Interviewer: The target is a phage tail assembly protein from an unclassified Mesorhizobium, possibly one domain of it: MAELADVKKARVTVDINGVDYELIPSPDAIISLSTKYDGLAPLMAALGRMNVLAMADTVIAGLGLEGAKARDMLKAVASSNLLDLMPKLTEFAAICSNGGRPLRSAEDAAQSQESSKNPM

The starting minibinder has 63 residues: SEVLRRYPRSASEFFRRFDELQRGRRDPSVSEEEVERLEREAAEALREFRRAARELTEALRRQ

Backbone model:
Amino acid sequence: MAELADVKKARVTVDINGVDYELIPSPDAIISLSTKYDGLAPLMAALGRMNVLAMADTVIAGLGLEGAKARDMLKAVASSNLLDLMPKLTEFAAICSNGGRPLRSAEDAAQSQESSKNPM
Amino acid sequence: SEVLRRYPRSASEFFRRFDELQRGRRDPSVSEEEVERLEREAAEALREFRRAARELTEALRRQ
């Protein structure tokens, strides 16, 4: 289980047309995306194809948007820098799949150990 | 060129690693130690994917 103490917050910040938004891997976001895509694995597959609707749905869920605001965000995502969004949205979906926690790498563990002690 | 090729390559590698991780989590015959290894591999691939995306974005902005 990944720990929030590994210097990375579970929240993911994305820039959409010059405006920063913070995506929150809330239980509601996870349930909504799982329901709509019949699981987070199908969502991840759609993101891998750069499916614009899947990308927008991920942003919308991460922001808790509904109604007109969600429709406005869909349009904003569709006109945004999709290459810049892709890895951020896949990171967010991975966090959602990991119970709301970031994936922890060997590099993260080594870096944390180095920063917590004096060098030898 | 290399920056343009690294982005899709690193993305594909991450998605492959993530799929392996999720399959390992659902498989009761896979140990917790092996799942932890799969998570580390997926996290490393994600880090590489993010790096490739940053480099591509910066290269395109310099044009």

Where do they meet?

Designer: The binder's two helices lie across the target's helical surface around Met44, Met86, Pro87, Thr90, Glu91 and Asn98, and reach a loop carrying Leu103, Arg104 and Ser105. Every structure and change in binding here is a prediction, not a measurement.

Interviewer: What happens with glutamine in place of Ala43 and methionine in place of Arg50?

Designer: A predicted loss against the parent sequence, meaning the best design so far. On the second helix, Ala43 fits against the target's loop and Arg50 forms a salt bridge with its Glu91. This candidate has no reliable placement, so crowding and lost charge pairing are only possible explanations.

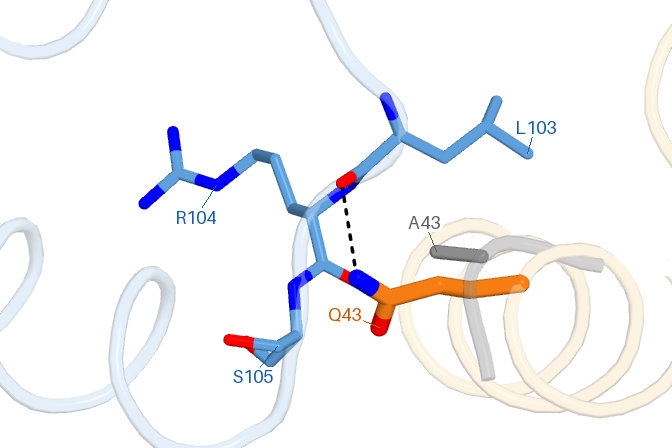
Glutamine (orange) in place of Ala43 (gray), with target Leu103, Arg104 and Ser105 in blue. Here and below, any dashes link polar atoms that lie close in one sampled model; the discussion ignores those that don't recur across predictions.

Interviewer: And tyrosine in place of Leu21, on the first helix?

Designer: That is expected to help, and it is carried forward. Leucine only grazes the target's Leu103, whereas tyrosine rests against both Leu103 and Asn98 and hydrogen-bonds to the latter. A ring tipped with a hydroxyl seems to suit these neighbouring nonpolar and polar side chains. The binder's Phe18 also gains contact with Leu103.

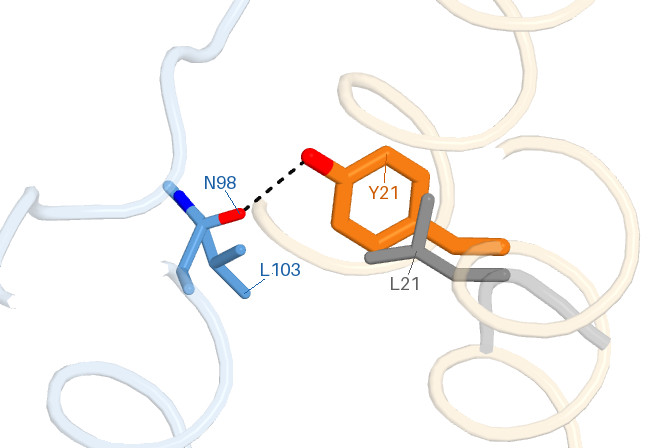
Tyrosine in place of Leu21, with target Asn98 and Leu103.

Interviewer: What about histidine in place of Tyr21?

Designer: The predicted loss is large, and the binder's position becomes uncertain. Histidine can hydrogen-bond too, but it is shorter and more polar, so it may fail to span the target's Asn98 and Leu103.

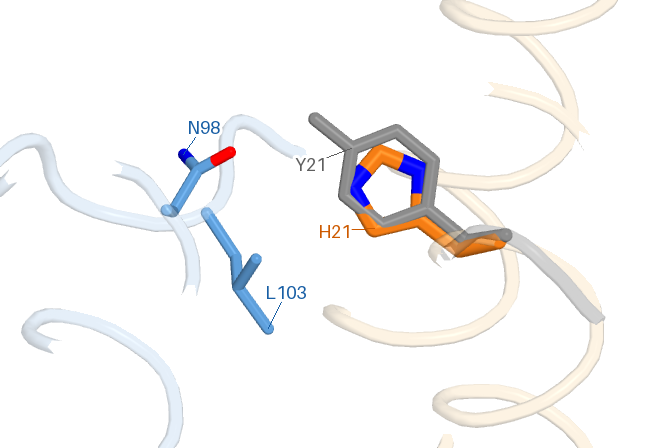
Histidine in place of Tyr21, with target Asn98 and Leu103.

Interviewer: Methionine in place of Phe14, together with tryptophan in place of Arg47?

Designer: The pair is expected to hurt badly. In the parent sequence, Phe14 lies against the target's Met44 and Thr90, while Arg47 pairs with its Glu107. One substitution removes a rigid ring and the other a charge, but no dependable complex emerges, and neither can be blamed alone.

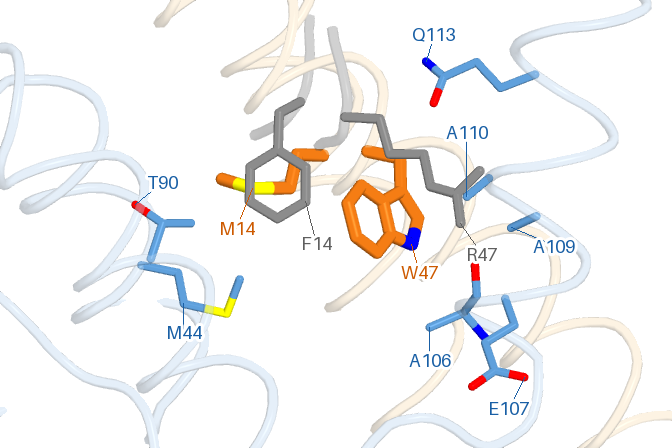
Methionine in place of Phe14 and tryptophan in place of Arg47, with target residues including Met44, Thr90 and Glu107.

Interviewer: How does lysine in place of Arg50 fare?

Designer: It brings a large predicted gain and joins the parent sequence. Arginine forms a salt bridge with the target's Glu91 but also sits near its positively charged Lys88. The shorter lysine keeps the bridge without that close approach, which probably eases repulsion.

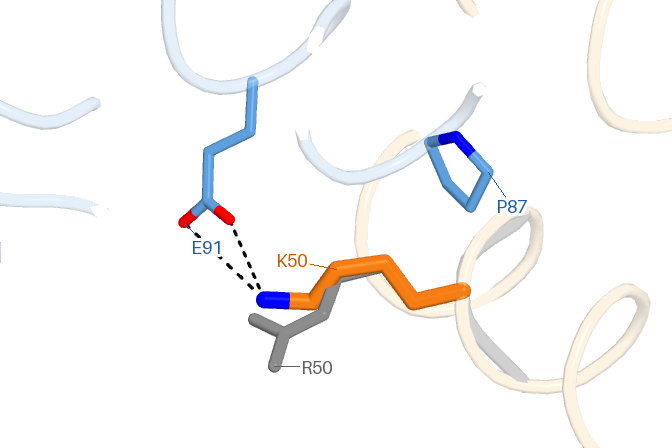
Lysine in place of Arg50, with target Pro87 and Glu91.

Interviewer: Asparagine in place of Ala43?

Designer: The prediction is essentially unchanged, so alanine stays. Alanine touches the target's Leu103 and Ser105, while asparagine keeps only Leu103. The amide appears to be tolerated without finding a hydrogen-bond partner on the target.

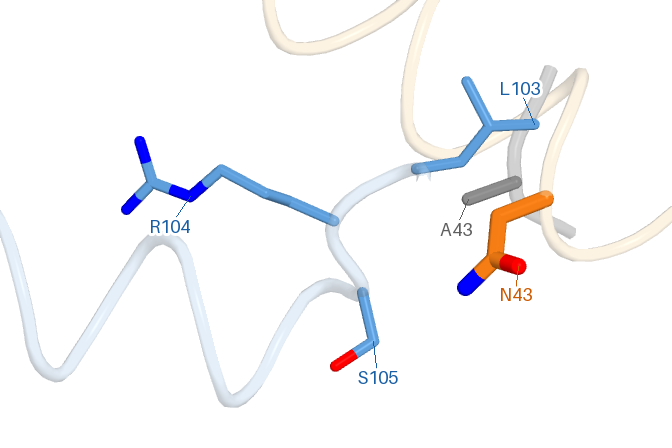
Asparagine in place of Ala43, with target Leu103, Arg104 and Ser105.

Interviewer: And glutamine in place of Glu39, on the second helix?

Designer: That is predicted to be neutral and is not kept. Both side chains lie along the target's Leu103 and Arg104 and hydrogen-bond to the Arg104 backbone, suggesting the charge is dispensable. Glutamine adds a hydrogen bond to target Asn98, with no evident benefit.

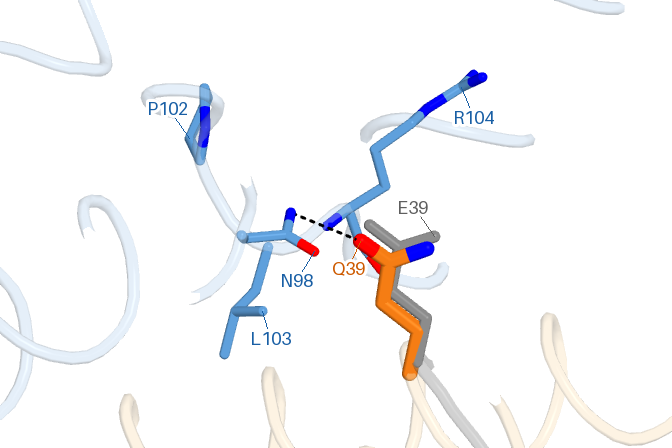
Glutamine in place of Glu39, with target Asn98, Leu103 and Arg104.

Interviewer: What does threonine in place of Phe49 do?

Designer: It causes a large predicted loss. From the second helix, phenylalanine covers the target's Met86, Pro87 and Thr90. The candidate cannot be placed with confidence, plausibly because small, polar threonine cannot cover that patch.

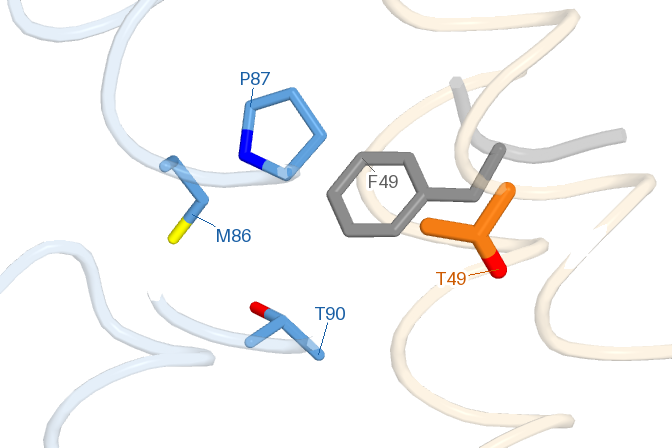
Threonine in place of Phe49, with target Met86, Pro87 and Thr90.

Interviewer: One turn along, isoleucine in place of Ala53?

Designer: That is expected to hurt considerably. Both residues touch the target's Pro87, so the contacts do not explain it. A branched side chain may be too bulky where the helices come close.

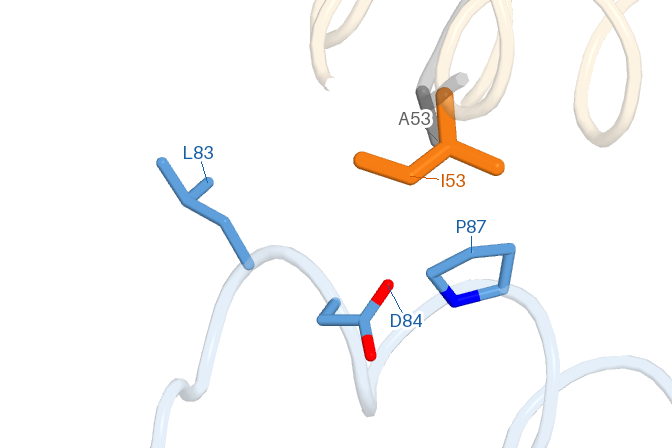
Isoleucine in place of Ala53, with target Leu83, Asp84 and Pro87.

Interviewer: Phenylalanine in place of both Tyr7 and Ala42?

Designer: A large predicted loss. Tyr7, on the first helix, leans on the target's Leu83 and hydrogen-bonds to its backbone, while Ala42 only brushes target Leu103. Losing the hydroxyl or adding bulk beside the loop could be responsible, but there is no trustworthy structure to consult.

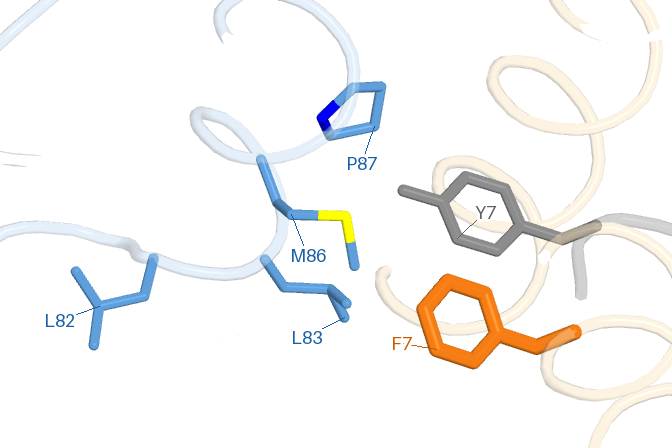
Phenylalanine in place of Tyr7, with target Leu83, Met86 and Pro87.

Interviewer: How about serine in place of Tyr21?

Designer: It is expected to hurt. Serine has a hydroxyl but apparently lacks tyrosine's reach to the target's Asn98 and Leu103, and it makes no lasting contact. The binder's Glu39 also lets go of target Arg104 and bonds to Asn98 instead.

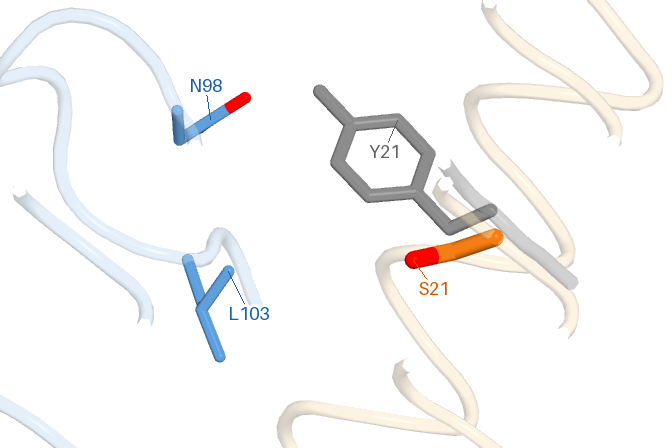
Serine in place of Tyr21, with target Asn98 and Leu103.

Interviewer: Isoleucine in place of Phe49?

Designer: The result is a steep predicted loss. Isoleucine keeps contact with the target's Pro87 but misses Met86 and Thr90, and the binder's Tyr7 loses its backbone hydrogen bond. Being hydrophobic seems insufficient here without the breadth of a ring.

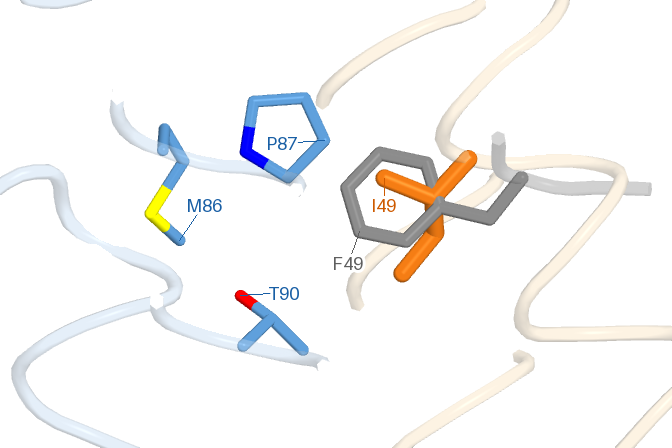
Isoleucine in place of Phe49, with target Met86, Pro87 and Thr90.

Interviewer: And arginine in place of Tyr7?

Designer: That gives a predicted loss. Arginine leaves the target's Leu83, hydrogen-bonding instead to the backbone of Gly48 and resting on Met86. These new contacts from a flexible chain apparently do not make up for tyrosine's.

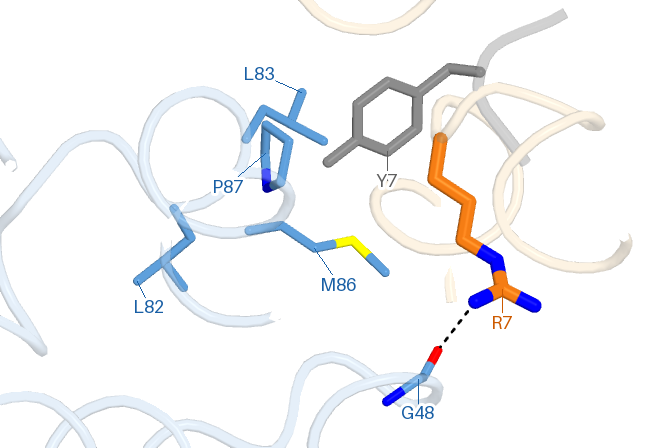
Arginine in place of Tyr7, with target Gly48, Leu83 and Met86.

Interviewer: What about phenylalanine in place of Tyr7 with leucine in place of Phe49?

Designer: Together they are expected to hurt greatly. The binder shifts, and Phe7 settles on the target's Met44, Gly48, Met86 and Thr90, without tyrosine's bond to Leu83. Leu49 touches target Met44 and Thr90, leaving Met86 and Pro87. The original pair may hold the binder in register, though their effects are not separated here.

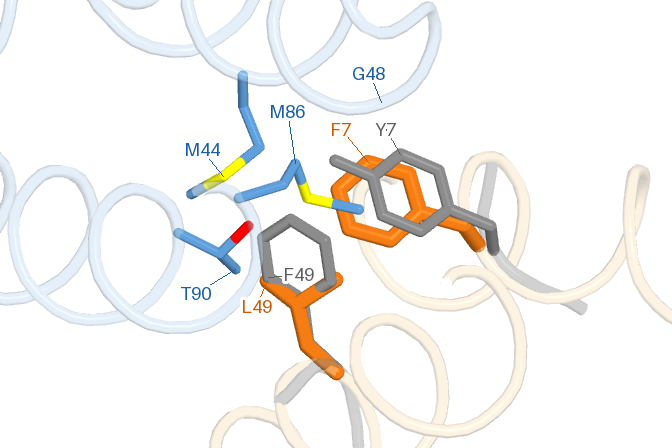
Phenylalanine in place of Tyr7 and leucine in place of Phe49, with the old binder overlaid on the new pose beside target Met44, Gly48, Met86 and Thr90.

Interviewer: Valine in place of Arg40 with tryptophan in place of Phe49?

Designer: This is a predicted gain, and both are kept. Valine retains arginine's contact with the target's Ser105 and adds Ala106. Tryptophan covers target Met86, Pro87 and Thr90 as phenylalanine does, with a broader ring. Better nonpolar packing at either site might outweigh some contacts lost elsewhere, but neither substitution can take the credit alone.

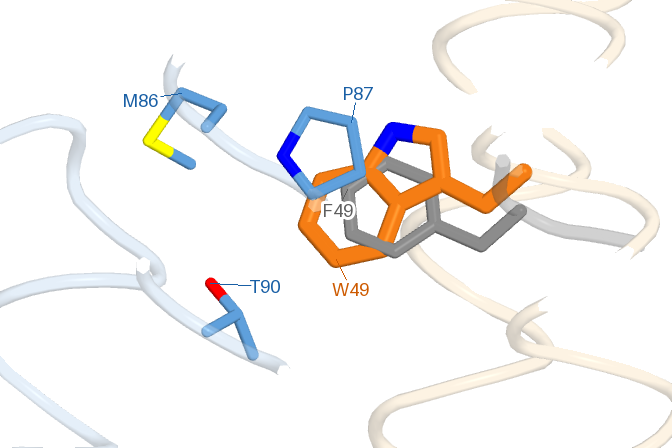
Tryptophan in place of Phe49, with target Met86, Pro87 and Thr90.

Interviewer: Leucine in place of Glu39 with isoleucine in place of Trp49?

Designer: A large predicted loss follows, with no convincing placement. Leucine cannot make glutamate's hydrogen bonds to the target's Asn98 and Arg104 backbone, and isoleucine removes the ring over target Met86, Pro87 and Thr90. The earlier isoleucine candidate makes position 49 a suspect, without clearing position 39.

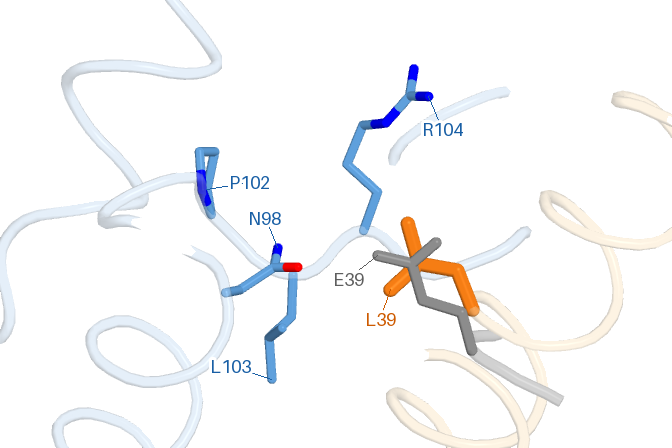
Leucine in place of Glu39, with target Asn98, Leu103 and Arg104.

Interviewer: Which design comes out best overall?

Designer: The one carrying Tyr21, Val40, Trp49 and Lys50, a large predicted gain over the start with a confidently modelled interface: SEVLRRYPRSASEFFRRFDEYQRGRRDPSVSEEEVERLEVEAAEALREWKRAARELTEALRRQ

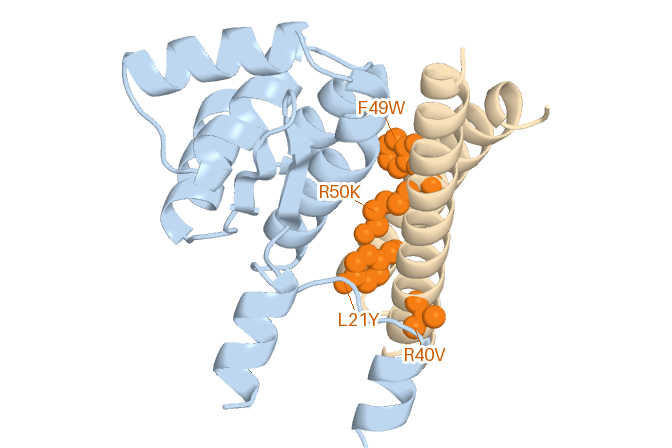
The whole final complex, with the target pale blue, the binder pale orange and the substituted side chains as orange spheres.

Interviewer: So what does this target want from a binder?

Designer: The predictions favor a broad aromatic at binder position 49, over the target's Met86, Pro87 and Thr90. They favor tyrosine at 21, reaching target Asn98 and Leu103, tyrosine at 7, bonding to the backbone of target Leu83, and lysine at 50, pairing with target Glu91 while clear of Lys88. The binder's Phe14, Phe15 and Phe18 supply further modelled packing. Position 39 accepts glutamate or glutamine, 43 accepts alanine or asparagine, and valine at 40 has support only alongside Trp49. The predictions disfavor shorter side chains at 21, smaller nonaromatic ones at 49, arginine at 7 and the bulk of isoleucine at 53.